User: A tryptophan on one of the target's strands stands out in this site. The target is an acyltransferase from a Saprospiraceae bacterium.

Target sequence: MPRKTSIMRWMVIHDLFRFQFVKLLRGNKLKAGGWNALGPGSVFTLAGSLEVGYRTSFGRLVYVHVLGSVKLGSHCFINDCVRIVCHEHIEMGDNVLIASGVSIYDHDHSSELRSGSLVFEGYTTAPIRIGSNVWIGDKAILLKGVSIGDNTIIGAGSVVTSNIPANCVAAGNPCRKIREINELP

Starting minibinder: MKKFEAERLGPNTLAVYDLERNEEIILKIRSQKYLNSIERMSRYSDSGDVSSDTIRKGLYYAAVRG

How do they meet?

Expert: That tryptophan, W135, touches binder F4, M41, S45, V50 and I55, while the binder's second helix lies along target F77 and N79. All structures and outcomes here are computed, with no binding measurements behind them.

User: What does I25->S + S51->R do in the first round? Binder I25 has no stable target contact, and loop residue S51 hydrogen-bonds to target D138.

Expert: It scores far below the start, with no reliable binding mode. Arginine may not fit where serine does, or losing isoleucine may weaken the binder's fold.

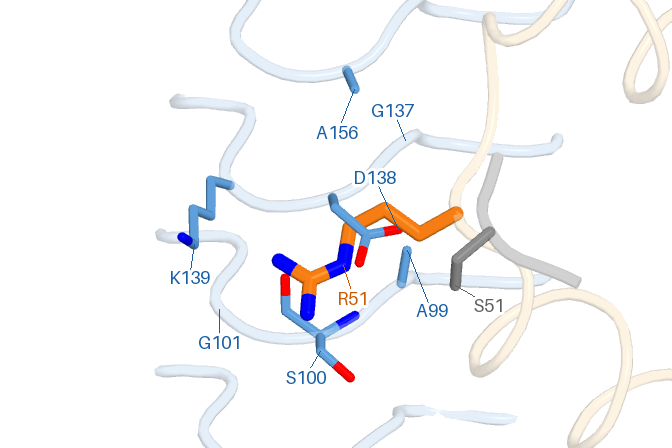
S51->R, overlaid on the earlier pose near target D138, with old side chains gray, new ones orange and target residues blue. In every panel, a dashed line is a polar contact in that particular model; the text counts only contacts that most of the models share.

User: And N12->K + R40->Y + Y44->H? Binder N12 makes no lasting contact. In the first helix, R40 reaches target N151, N167, I181, E183 and L184, and Y44 meets R179, I181 and N182.

Expert: The set is predicted to be neutral, so the start remains the current lead. Y40 and H44 keep only target I181, suggesting the lost hydrogen bonds contribute little.

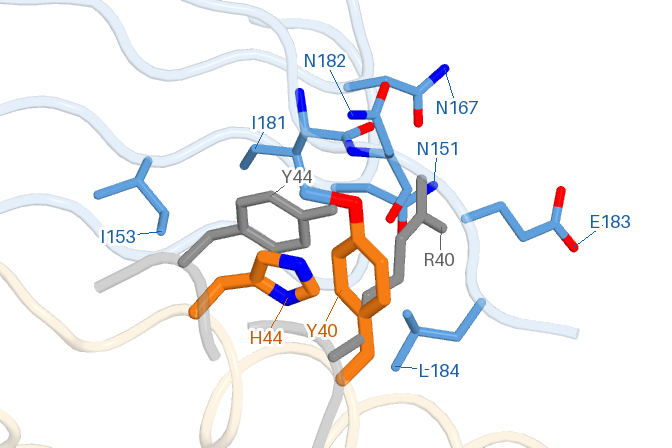
R40->Y + Y44->H near target N151, I181 and E183.

User: What about R40->Y + G58->N? Binder G58, in the second helix, only grazes target F77 and L97.

Expert: This ranks higher and becomes the current lead. The pose shifts, Y40 rests against target W135, and N58 meets F77 and L97. Asparagine may fill space that glycine leaves empty, though neither mutation is isolated.

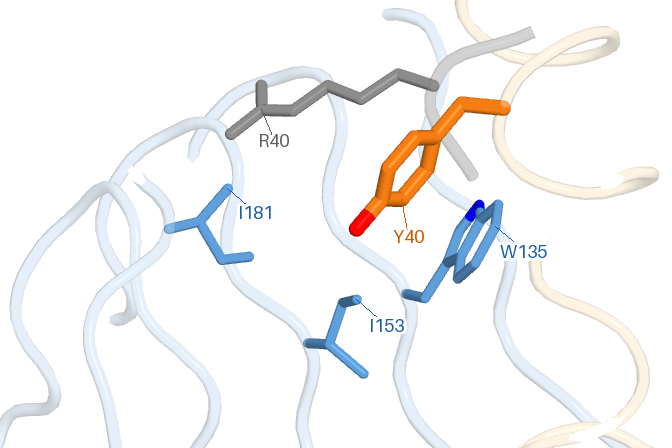
R40->Y near target W135, I153 and I181, with the old binder overlaid on the new pose.

User: Next is T54->I + N58->Y. Both binder residues touch target F77 and L97, and T54 also contacts A99 and hydrogen-bonds to N79.

Expert: Predicted affinity decreases sharply, and no dependable pose emerges. Isoleucine lacks threonine's hydrogen-bonding hydroxyl, and tyrosine may crowd the same patch.

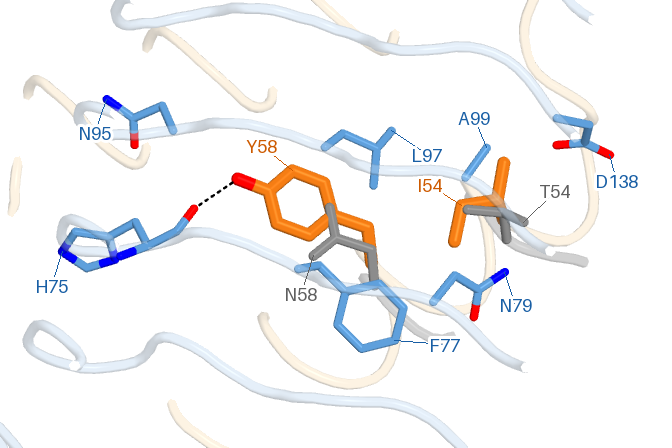
T54->I + N58->Y near target F77, N79 and L97.

User: How about Y44->Q + D49->Q? Binder Y44 now just brushes target W135, while loop residue D49 touches G155 and bonds to D138 through the backbone.

Expert: The pair scores below the current lead. Q44 meets target W135, and Q49 touches I153 and G155 and bonds to the A156 backbone. The D138 backbone link disappears, which may outweigh those gains.

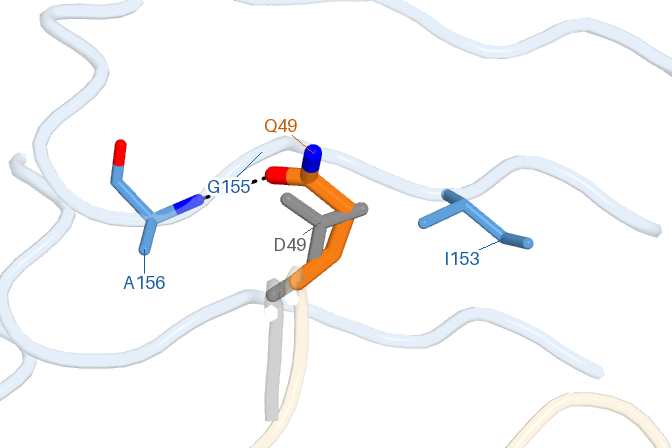
D49->Q beside target I153, G155 and A156.

User: What happens with I25->F + N58->Y + A63->V? Binder I25 and A63 skim target P2 and M1 respectively, and N58 sits against F77 and L97.

Expert: The variant ranks lower. F25 and V63 find no consistent partner. Y58 keeps target F77 and L97, but the pose moves and binder T54 loses F77, possibly because of the larger ring.

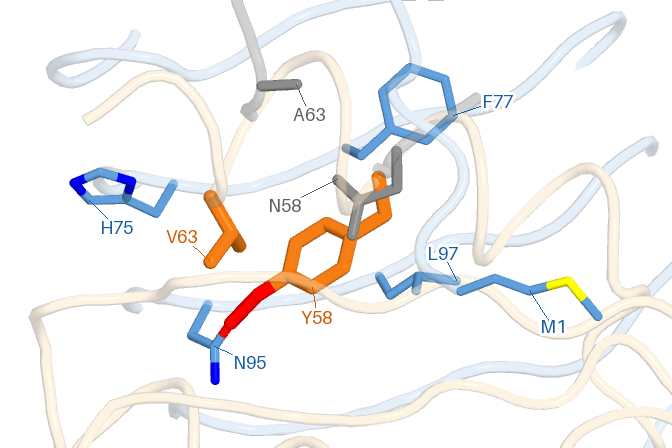
N58->Y + A63->V near target F77, L97 and M1.

User: And R21->K + R65->Q? Binder R21 has no firm contact. R65, ending the second helix, lies against target L16, W35 and R55 and hydrogen-bonds to R55 and S57.

Expert: This is predicted to be deleterious. K21 gains a backbone bond to target K4. Q65 bonds to W35, R55 and S57 but loses its packing with L16 and W35, hinting that nonpolar contact matters here.

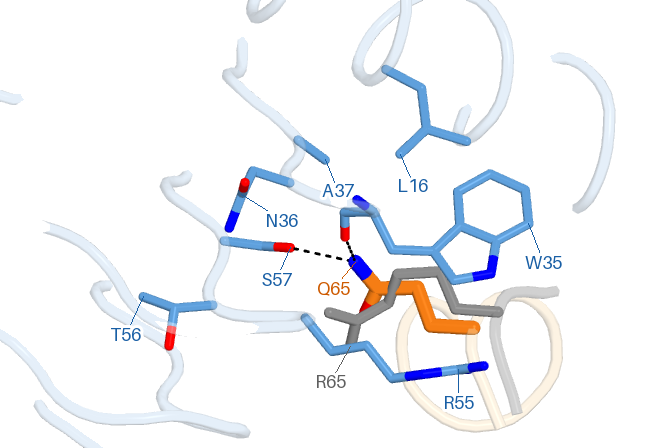
R65->Q among target L16, W35, R55 and S57.

User: What of M41->R + Y61->L? Binder M41 rests on target L97 and W135. Y61 contacts V12, A37, S57 and F77 and hydrogen-bonds to D15.

Expert: It ranks far lower, without a credible pose. Arginine brings charge to a nonpolar patch, and leucine lacks tyrosine's ring and hydroxyl. Either could be responsible.

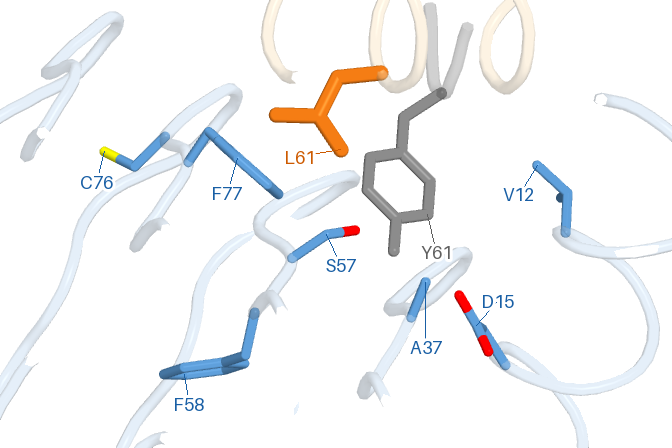
Y61->L near target V12, D15 and F77.

User: Then I25->A + N58->D + G66->H? Binder I25 grazes target P2, N58 meets F77 and L97, and terminal G66 makes a backbone bond to R55.

Expert: Predicted affinity decreases steeply, and the binder has no convincing placement. Burying aspartate against nonpolar side chains is probably costly, although the other mutations may contribute.

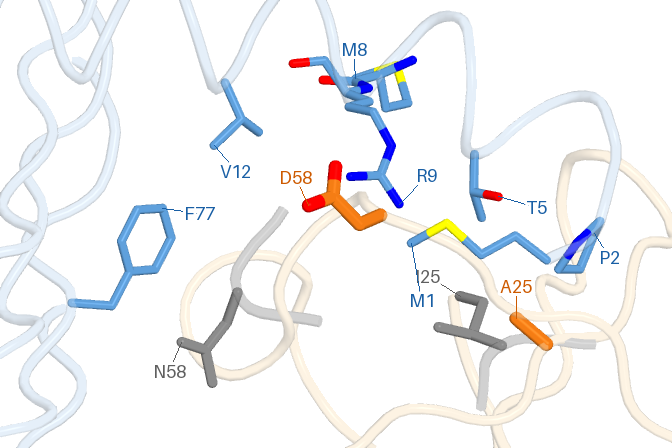
N58->D + I25->A, overlaid on the earlier pose near target F77, P2 and T5.

User: How does Y44->M + N58->Y fare? Binder Y44 lightly touches target W135, and N58 lies over F77 and L97.

Expert: It scores below the current lead. M44 settles against target W135, and Y58 retains both partners, so the contacts offer little explanation. Every Y58 variant so far loses, though always alongside other mutations.

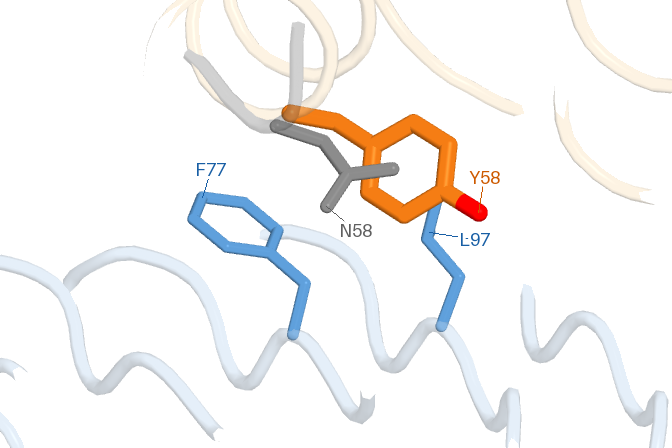
N58->Y beside target F77 and L97.

User: What about M41->L + R65->E? Binder M41 touches target L97 and W135, and R65 spans L16, W35, R55 and S57.

Expert: The combination is predicted to be strongly deleterious, leaving no trustworthy pose. Glutamate could pair with target R55 but may suit L16 and W35 poorly, and branched leucine may fit differently from methionine.

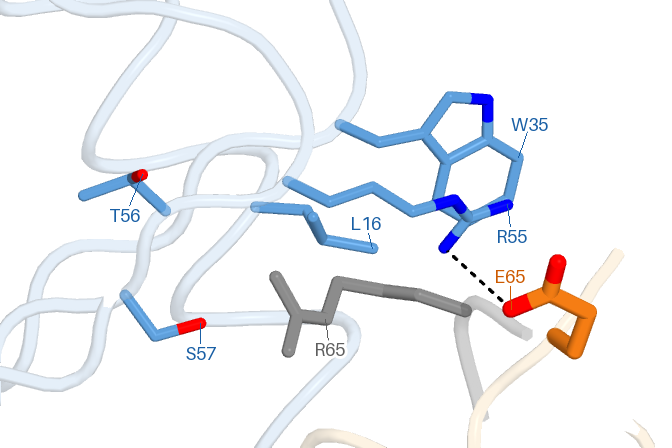
R65->E near target L16, W35 and R55.

User: And Y44->H + Y60->R + R65->L? Binder Y44 brushes target W135, Y60 touches M8, and R65 has those same partners.

Expert: Predicted affinity increases, and this becomes the current lead. H44 has no persistent contact, R60 meets target V12, and L65 nestles among V12, L16, W35 and R55. Binder N22 also gains a backbone bond to target R3. Leucine plausibly suits that largely nonpolar pocket and removes a positive charge beside R55, but the credit is shared.

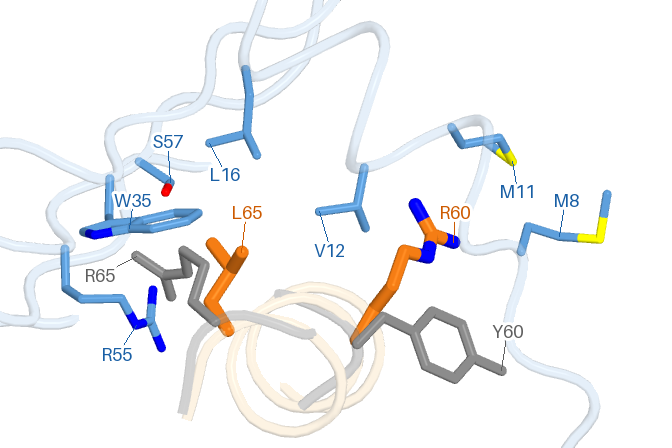
R65->L + Y60->R near target M8, V12, L16 and W35.

User: What does S31->D + G66->D do? Binder loop residue S31 skims target H75, and G66 bonds to R55 through its backbone.

Expert: It ranks lower. D31 still only skims target H75, while D66 forms a salt bridge with R55. Elsewhere, binder N22 and I25 lose target P2 and I7, which may outweigh an exposed charge pair.

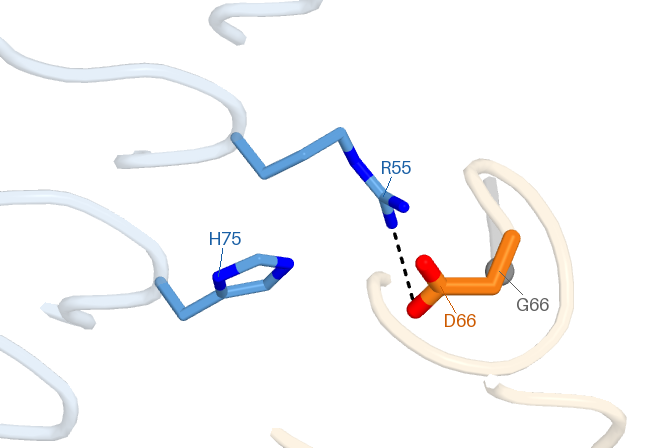
G66->D near target R55 and H75.

User: How about Y34->F + M41->F? In the first helix, binder Y34 touches target H75 and hydrogen-bonds to R55, while M41 meets L97 and W135.

Expert: This scores far above the current lead and replaces it. F34 keeps target H75 without the hydrogen bond. F41 covers L97, N133, V134 and W135, and binder S37 and Y40 now reach N133. The broad ring probably fills this patch better than methionine, though F34 may also help.

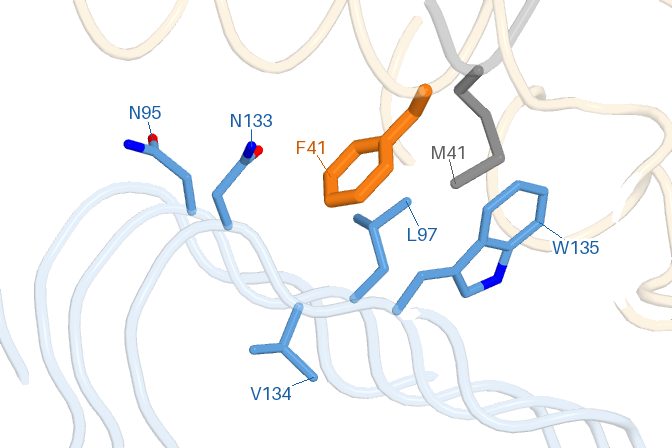
M41->F among target L97, N133, V134 and W135.

User: And F41->M + L65->R? Binder F41 covers that tryptophan patch, and L65 sits among target V12, L16, W35 and R55.

Expert: Predicted affinity decreases greatly, with no well-defined pose, so the current lead stays. Earlier leads accommodate both M41 and R65, suggesting that this background depends on at least one of the two hydrophobic replacements.

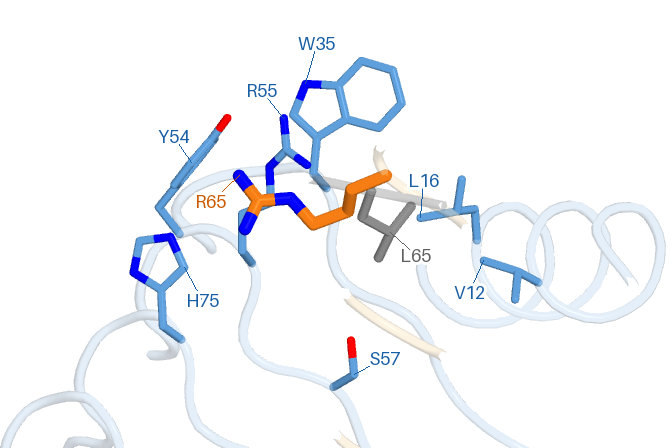
L65->R, overlaid on the earlier pose near target V12, L16, W35 and R55.

User: Which design is best overall?

Expert: The one carrying Y34->F + R40->Y + M41->F + Y44->H + G58->N + Y60->R + R65->L. It ranks far higher than the start, with a confidently predicted interface.

Final sequence: MKKFEAERLGPNTLAVYDLERNEEIILKIRSQKFLNSIEYFSRHSDSGDVSSDTIRKNLRYAAVLG

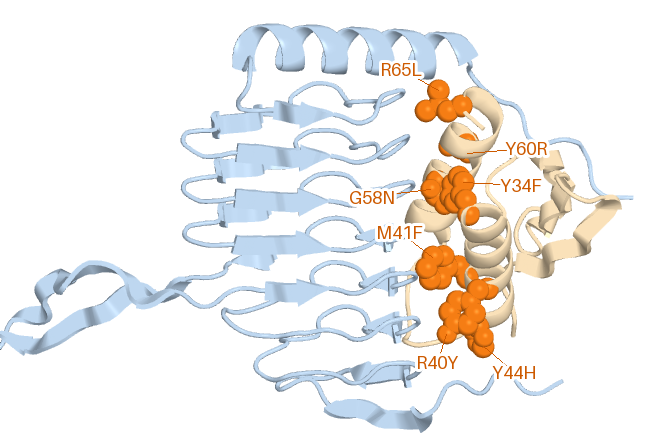
The final complex, with the target pale blue, the binder pale orange and side chains differing from the start as orange spheres.

User: So what does this target want from a binder?

Expert: The predictions favor nonpolar coverage of two patches, though mutations are only ever assessed in groups. Target L97 and W135 suit phenylalanine at binder position 41, with V50 and I55 also against the tryptophan. Target V12, L16 and W35 suit leucine at binder 65. Between them, target F77 and L97 take a modest, neutral asparagine at binder 58.

The favored designs also retain polar anchors: binder S51 to target D138, T54 to N79, K57 to D80, and Y61, with its ring against F77, to D15. Binder residues 21 to 25 lie along the target's N-terminal loop.

The predictions argue against tyrosine or aspartate at binder 58, charge at 41 or 65, and giving up those anchors. An added salt bridge at the binder's tip does not by itself guarantee higher predicted affinity.